The target is probable pectate lyase F from Ditylenchus dipsaci: MSGVKDPSDKVLQHNGGGSLTIKDFQADTIGKLYRSCGNCKTQYKRSVTLNNVKLTNVKVAVVGINSNYGDTATIKGLTLVGKKVPICEKYQGTNNNSQEPKALGDGADGKNCIYSTSDVKYQ

The starting antibody Fv, numbered sequentially along each chain, is: VH: QVQLVQSEAEVKKPGSSVKVSCKASGGSLRNYGVSWVRQAPGQGLEWMGGINFVINLENYAQKFQGRVTITADKSTSTAYMELSSLRSEDTAVYYCARAVTLSLREQITYLDYWGQGTLVTVSS VL: DIQMTQSPSSLSASVGDRVTITCRASQSVGIKLNWYQQKPGKAPKLLIYAASTLQSGVPSRFSGSGSGTDFTLTISSLQPEDFATYYCQQNDIVTSTFGQGTKVEIK

Here is the predicted structure of the unmutated complex.
């Protein structure tokens, strides 16, 4: 299983469009694993899939996405070790680099944040 | 030195699929990745997607999302790119290239060794 | 996707000339910018990665500079083998985009 330790605030920031799948990955002490760019000048519909990911000591959230641009996050096998944190944070992103995205809440909703309780294990 | 050898040129009909192989010799891919880049006649380079073996990451350009699948067989050091629902505008030379990522923190990635290219012609 | 715009699209130059090619990103890419050379009928060849780091085996007449959105490839004294098309590329672990290319032709 591939991994990372002592990363920046966000391990993977998705500034362009397209899709990304992370499989069999582990990390220790991170802010977020994945974040769609909240205020890039150009915004895109993005997708991220987590499959068999183990994260220890997450500080903020597992993923952050811009629901207003149609982003999706799909969780298939996530293990969290330590303090409980939001799995999938939704934001209202902006295409103005000088503005901050607005947080819209977290949790599975079957539309942007796609997973069930059985997809996440806590240790 | 690593060499990347690609499969032979192909002629395909619209609506079909193509699968191009890319075999690495002279080294292991386990600390690297493979990117696929195409070039239509008289046009520039277009990144399609890639696979990274350090963090087990697959990524695809928005334009090709849903039509392209990138896979690898570590036992034979061979990567594959499959493009489905072919159209005449998919006629291009398809390159594989070894991707080097300097560190996961900085995430600087570059393509240091390239295959010879595979011409795929989609007749209309 | 992040757009990479090269200038000029083409240029004519003589052996010995100093050649400068620019690449502009539609948003900051830090130093995640690479340069490639491609001759007709051949695969691209990596020249420079991380904006300014020269790839092993590449002649020292090639250099790169810049960060953020504005980048430059310089050939200090053009040689006959340098007539080719040059591409910039932003590339991180998540996405990649090439510029449209700059063709360097003999005058």
């Amino acid at each position: 299983m591939s991994g990372v330790k002592d990363p920046s605030d966000k391990v993977l920031q998705h500034n362009g469009g397209g899709s990304l799948t992370i499989k069999d990955f582990q990390a220790d002490t991170i802010g977020k694993l994945y974040r769609s760019c909240g205020n890039c000048k150009t915004q895109y519909k993005r997708s991220v899939t987590l499959n068999n990911v183990k994260l220890t000591n997450v500080k903020v959230a597992v993923v952050g996405i811009n629901s207003n641009y149609g982003d999706t996050a799909t969780i298939k096998g996530l293990t969290l070790v330590g303090k409980k944190v939001p799995i999938c944070e939704k934001y209202q992103g902006t295409n103005n680099n000088s503005q901050e995205p607005k947080a819209l809440g977290d949790g599975a909703d079957g539309k942007n944040c796609i997973y069930s309780t059985s997809d996440v294990k806590y240790q | 030195q690593v060499q990347l050898v690609q499969s032979e040129a192909e002629v395909k009909k619209p609506g079909s699929s193509v699968k191009v192989s890319c075999k690495a010799s002279g080294g292991s891919l386990r600390n690297y990745g493979v990117s696929w880049v195409r070039q239509a006649p008289g046009q520039g380079l277009e990144w399609m997607g890639g696979i990274n073996f350090v963090i087990n990451l697959e990524n695809y350009a928005q334009k090709f999302q849903g039509r392209v699948t990138i896979t690898a067989d570590k036992s034979t050091s061979t990567a594959y790119m499959e493009l489905s629902s072919l159209r005449s505008e998919d006629t291009a030379v398809y390159y594989c290239a070894r991707a080097v990522t300097l560190s996961l923190r900085e995430q600087i990635t570059y393509l240091d060794y390239w295959g010879q290219g595979t011409l795929v012609t989609v007749s209309s | 996707d992040i757009q990479m715009t090269q200038s000029p699209s083409s240029l004519s130059a003589s052996v010995g000339d100093r050649v400068t090619i620019t690449c502009r990103a539609s948003q900051s890419v830090g130093i995640k910018l690479n340069w490639y050379q491609q001759k007709p009928g051949k695969a691209p060849k990596l020249l420079i990665y991380a904006a300014s780091t020269l790839q092993s085996g590449v002649p020292s007449r090639f250099s790169g500079s810049g960060s953020g959105t504005d980048f430059t490839l310089t050939i200090s004294s053009l040689q006959p083998e340098d007539f080719a098309t040059y591409y910039c590329q932003q590339n991180d672990i998540v996405t990649s985009t090439f510029g449209q290319g700059t063709k360097v032709e003999i005058k």

All structures and binding outcomes here come from prediction, and none has been measured.

Trial 1 combines heavy V54→F, E58→I and R105→Y. V54 hydrogen-bonds through its backbone to target S2, E58 pairs its backbone with target T21 and forms a salt bridge with K23, and R105 forms another with target D6. The variant should bind less tightly than the starting design, the first template. No reliable complex emerges; losing both charge pairs is a plausible cause.

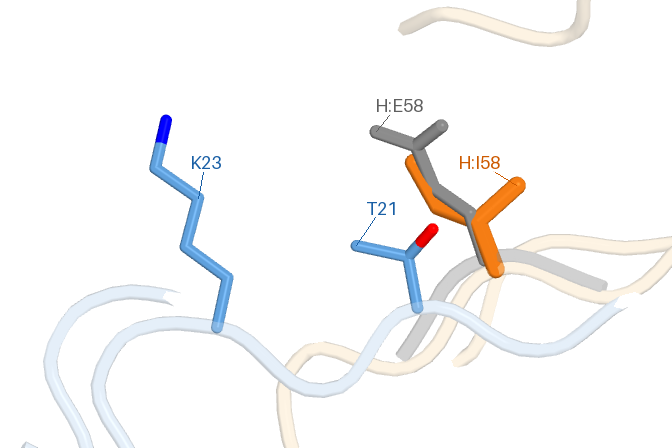
Heavy E58→I beside target T21 and K23, with the old side chain gray, the new one orange and target residues blue. These views use one predicted model apiece and draw its polar contacts as dashes; the description keeps to bonds found in a majority of the models.

Trial 2 makes heavy F53→V and N56→I in CDR-H2. F53 only grazes target S2, while N56 pairs its backbone with target K23 and hydrogen-bonds to the backbone of D24. This form is predicted to grip less tightly. Its placement is uncertain, but isoleucine cannot replace the amide's hydrogen bonding.

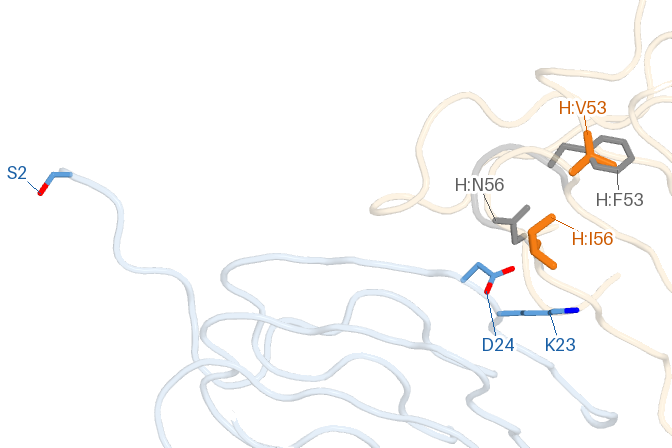
Heavy N56→I and F53→V near target S2, K23 and D24.

Trial 3 pairs heavy N56→T, at the same K23 and D24 contact, with light V29→I, which has no steady target partner. Following these mutations, the binder is expected to bind less tightly. The pose is unresolved, and threonine's hydroxyl may be too short to stand in for the amide.

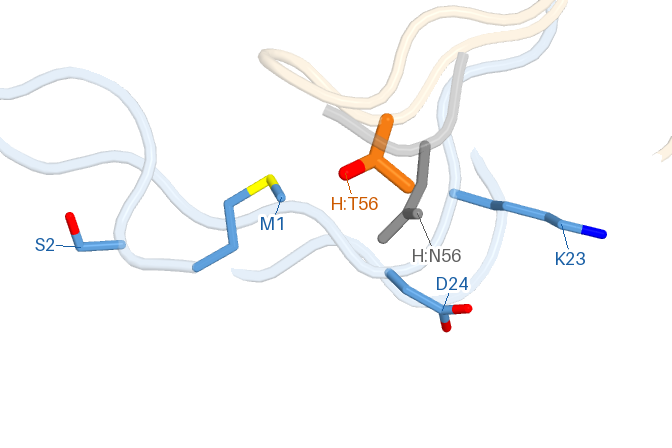
Heavy N56→T near target M1, S2, K23 and D24.

Trial 4 introduces heavy N56→D and light I93→V, where I93 brushes target L12. The prediction is a large reduction in binding, with no dependable pose. Aspartate keeps asparagine's shape but cannot donate a hydrogen bond, and its charge may be unwelcome beside target D24.

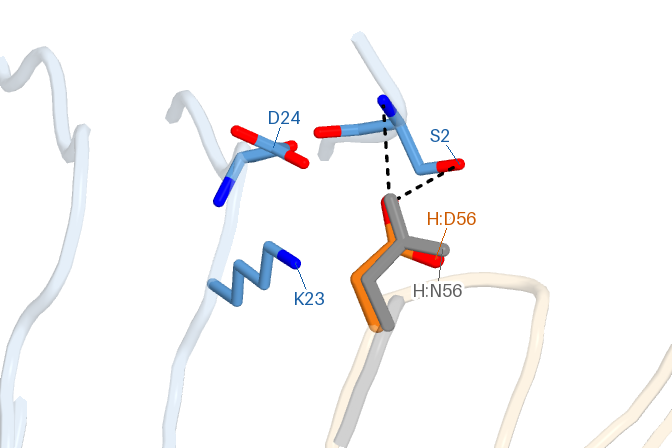
Heavy N56→D near target S2, K23 and D24.

Trial 5 makes heavy N56→K, E58→G and R105→I, at the contacts with target T21, K23, D24 and D6. The variant should bind far less tightly than the template. It does not dock convincingly, perhaps because both salt bridges go and glycine loosens the segment that pairs with the target strand.

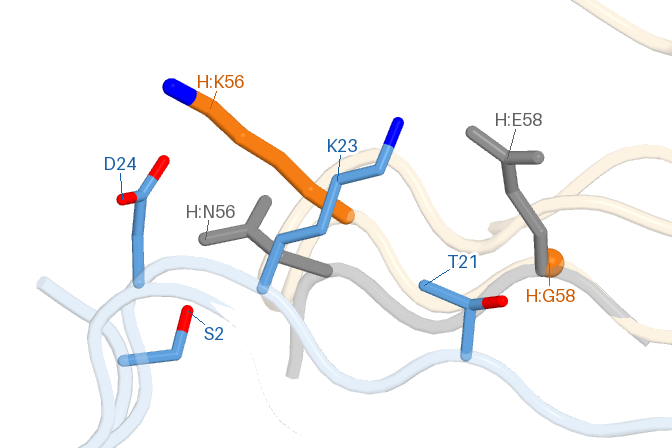
Heavy N56→K and E58→G, laid onto the earlier design's pose, near target T21, K23 and D24.

Trial 6 changes three neighbours: heavy N56→S, L57→N and E58→T. L57 rests against target L12 and L20, between the two polar anchors. This form is predicted to grip far less tightly. No clear pose survives, plausibly because the hydrophobic contact, the amide and the salt bridge disappear together.

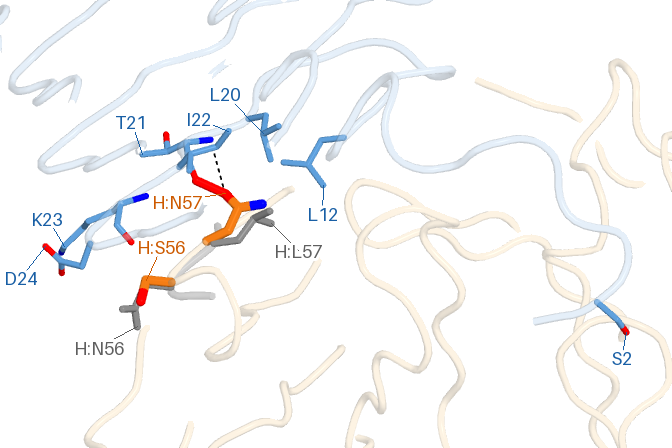
Heavy N56→S and L57→N near target L12, L20, K23 and D24.

Trial 7 combines heavy Y32→H, which lacks a steady target contact, with light V94→T in CDR-L3, where valine sits against target L12, H14 and L20. Following these mutations, the binder is expected to bind more tightly, and it becomes the template. T94 keeps those contacts and adds a hydrogen bond to the target N15 backbone, while H32 still makes none. Heavy N56 gains a bond to the target K23 backbone, heavy N59 reaches L20, and heavy Q107 shifts its bond from V11 to Q13. Threonine probably helps by adding a hydroxyl to a valine-like shape, although its effect is not isolated.

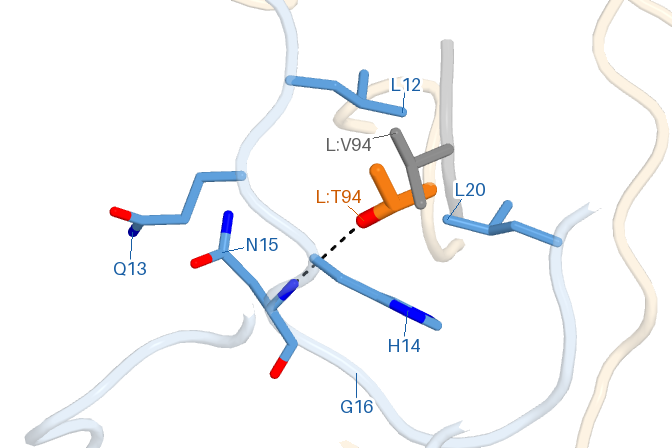
Light V94→T among target L12, H14, N15 and L20.

Trial 8 makes heavy N56→W and light T95→N. N56 now bonds to the backbones of both target K23 and D24, and T95 lies against target G16. The computed result is reduced binding. N95 still touches G16, and heavy Q65 gains a bond to target S19. W56 keeps the backbone pairing and leans on K23 but loses the side-chain hydrogen bonds, which bulk apparently cannot replace.

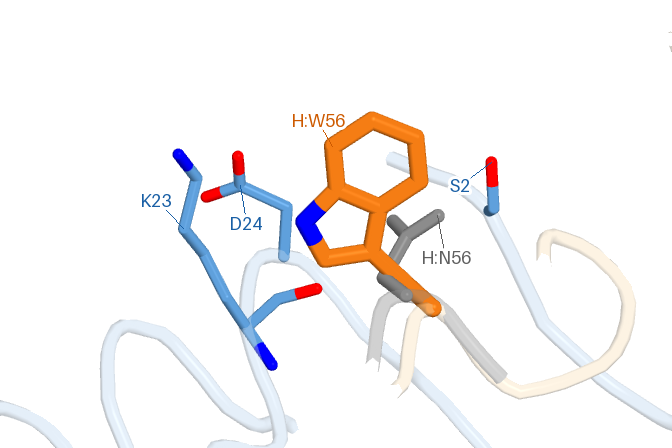
Heavy N56→W near target S2, K23 and D24.

Trial 9 pairs heavy R105→S, at the salt bridge with target D6, and light T94→A, at the contacts with target L12, H14, N15 and L20. The variant should bind far less tightly than the template. Its position cannot be established, and both smaller side chains probably fall short of their partners.

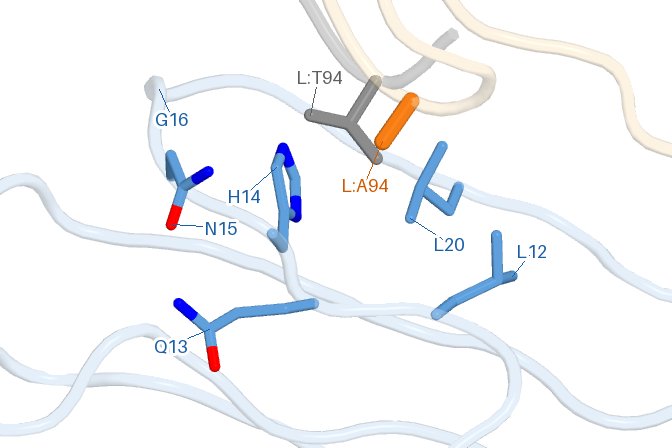
Light T94→A among target L12, H14, N15 and L20.

Trial 10 makes light D92→Y and T94→S, replacing two residues that hydrogen-bond to target N15. This form is predicted to grip far less tightly, with no trustworthy pose. Serine keeps the hydroxyl but lacks the methyl that may fill the space by target L12 and L20, and tyrosine may be too large for the N15 contact.

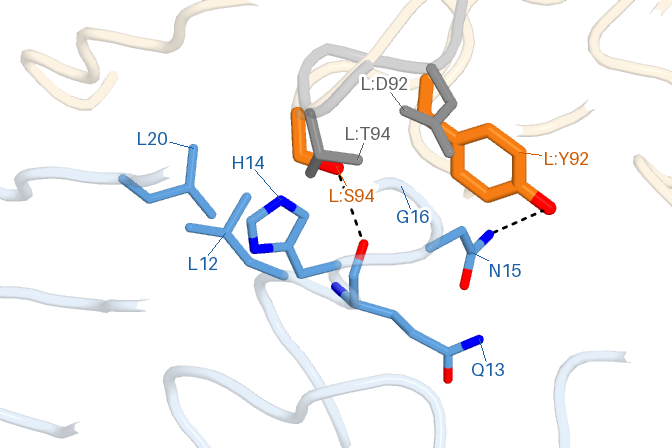
Light T94→S and D92→Y near target L12, H14, N15 and L20.

Trial 11 combines heavy N59→A and R105→K, whose original residues contact target L20 and D6 respectively. Following these mutations, the binder is expected to bind more tightly, and both carry forward. A59 just skims target S19 and L20, and K105 rests against S8 without a salt bridge. Heavy I55 gains contact with target L12 as light T94 loses it. The contacts do not clearly explain the gain, though a smaller residue at heavy 59 may ease the fit.

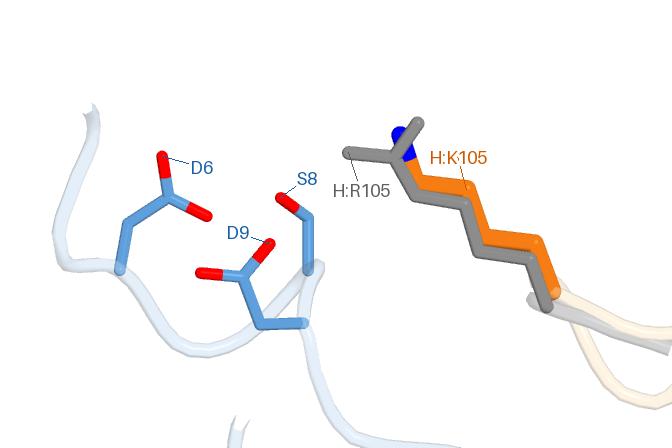
Heavy R105→K near target D6, S8 and D9.

Trial 12 makes heavy N52→F and T101→V, neither in steady contact with the target, and heavy K105→R, where lysine touches target S8. The prediction is enhanced binding, making this the template. F52 and V101 also lack steady contacts, while the restored arginine forms a salt bridge with target D9. That pairing may account for the gain, but the other mutations could help by shaping the binder's loops.

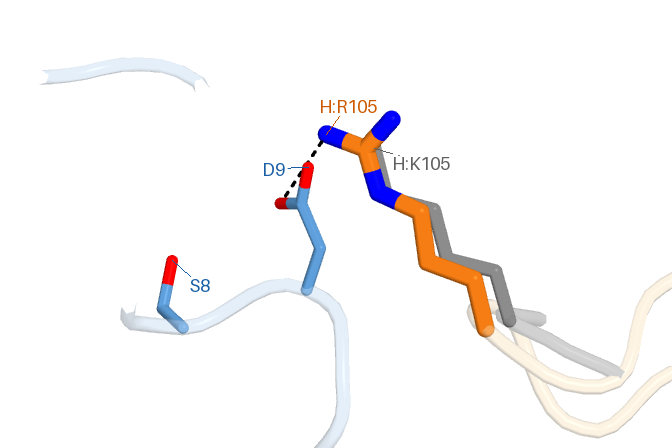
Heavy K105→R near target S8 and D9.

Trial 13 pairs heavy A59→Y, at the slight contact with target S19 and L20, and light T94→V, where threonine again meets target L12, H14 and L20. The variant should bind far less tightly than the template. No credible complex forms. Valine is accommodated in the starting design, so crowding by tyrosine is the likelier cause.

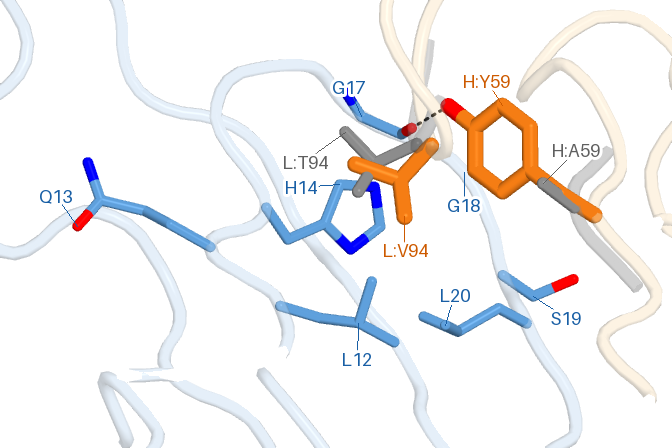
Light T94→V and heavy A59→Y near target L12, H14, S19 and L20.

Trial 14 makes heavy E106→Q in CDR-H3 and light I31→S in CDR-L1, both without steady target partners. This form is predicted to grip about as tightly, and the template stays. Neither new residue engages the target, which probably explains the neutral result.

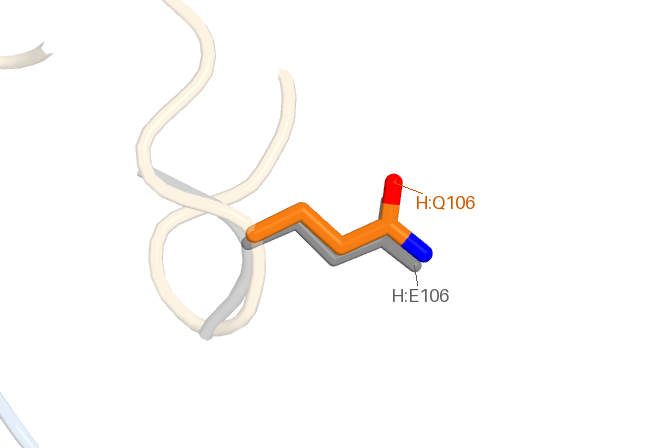
Heavy E106→Q, with no target residue close enough to be drawn.

Trial 15 combines heavy N56→D, heavy R105→K and light T95→L, at the contacts with target K23 and D24, D9, and G16 respectively. Following these mutations, the binder is expected to bind less tightly. D56 retains only the backbone pairing with K23, and K105 has no steady partner. L95 still touches G16, and light Q27 gains a bond to the target T42 backbone. The lost amide bonds and salt bridge likely outweigh that addition.

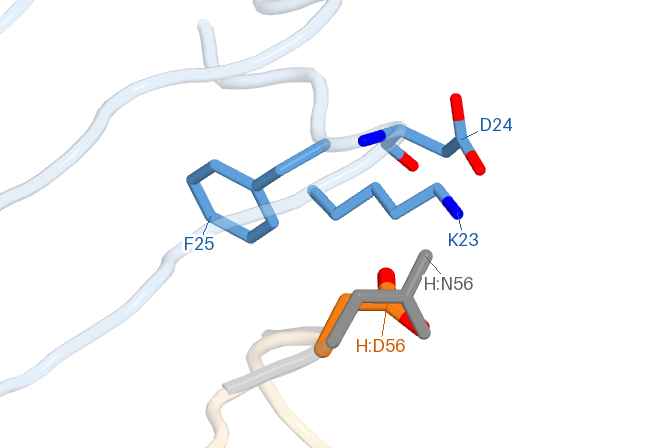
Heavy N56→D near target K23, D24 and F25.

Trial 16 makes heavy I55→N, heavy R105→Y and light T94→R. I55 lies against target F25, R105 pairs with D9, and T94 meets L12, H14 and L20. The computed result is a large reduction in binding, and the pose is indeterminate. Polar groups in two largely hydrophobic sites, together with the lost charge pair, are plausible causes.

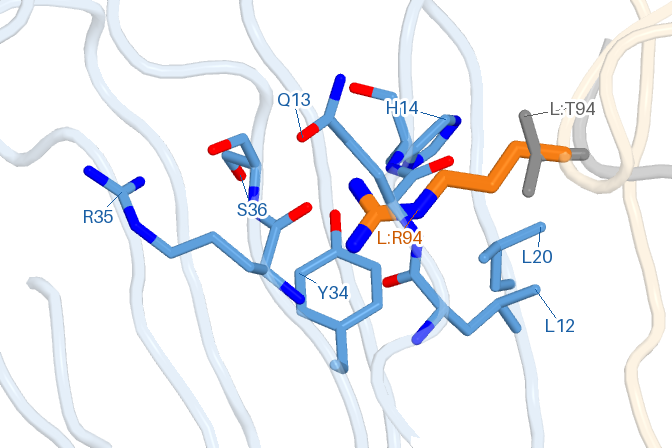
Light T94→R, laid onto the earlier design's pose, near target L12, H14 and L20.

The best design is that of trial 12, predicted to bind far more tightly than the start, with a confidently modelled interface. It carries heavy Y32→H, N52→F, N59→A and T101→V and light V94→T, with arginine back at heavy 105.

Its sequence is: VH: QVQLVQSEAEVKKPGSSVKVSCKASGGSLRNHGVSWVRQAPGQGLEWMGGIFFVINLEAYAQKFQGRVTITADKSTSTAYMELSSLRSEDTAVYYCARAVVLSLREQITYLDYWGQGTLVTVSS VL: DIQMTQSPSSLSASVGDRVTITCRASQSVGIKLNWYQQKPGKAPKLLIYAASTLQSGVPSRFSGSGSGTDFTLTISSLQPEDFATYYCQQNDITTSTFGQGTKVEIK

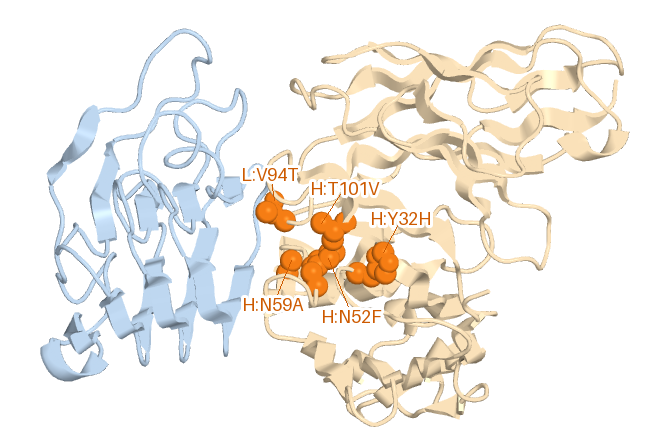
The final complex, with the target pale blue, the binder pale orange and side chains that differ from the start as orange spheres.

The predictions favor a binder that pairs heavy N56, E58 and Y60 backbone to backbone with the target strand at K23, T21 and S19. Along this segment they favor asparagine at heavy 56 for the target K23 and D24 backbones, an acid at heavy 58 for K23, and hydrophobic side chains at heavy 55 and 57 for F25, L12, L20 and I22. Heavy 59 appears best kept small.

Elsewhere, they favor compact, branched threonine at light 94 against target L12, H14 and L20, aspartate at light 92 for N15, and arginine at heavy 105 for D9, although lysine there appears in one improved design. Heavy Q107 at target Q13, and light D1, I2 and Q27 at the target C40–Y44 loop, extend the interface but are untested. Because every trial changes several residues, these preferences are inferences. The changes to avoid are replacing heavy N56, adding bulk at heavy 59, removing the charges at heavy 58 and 105, making heavy 55 or 57 polar, and shrinking or charging light 94.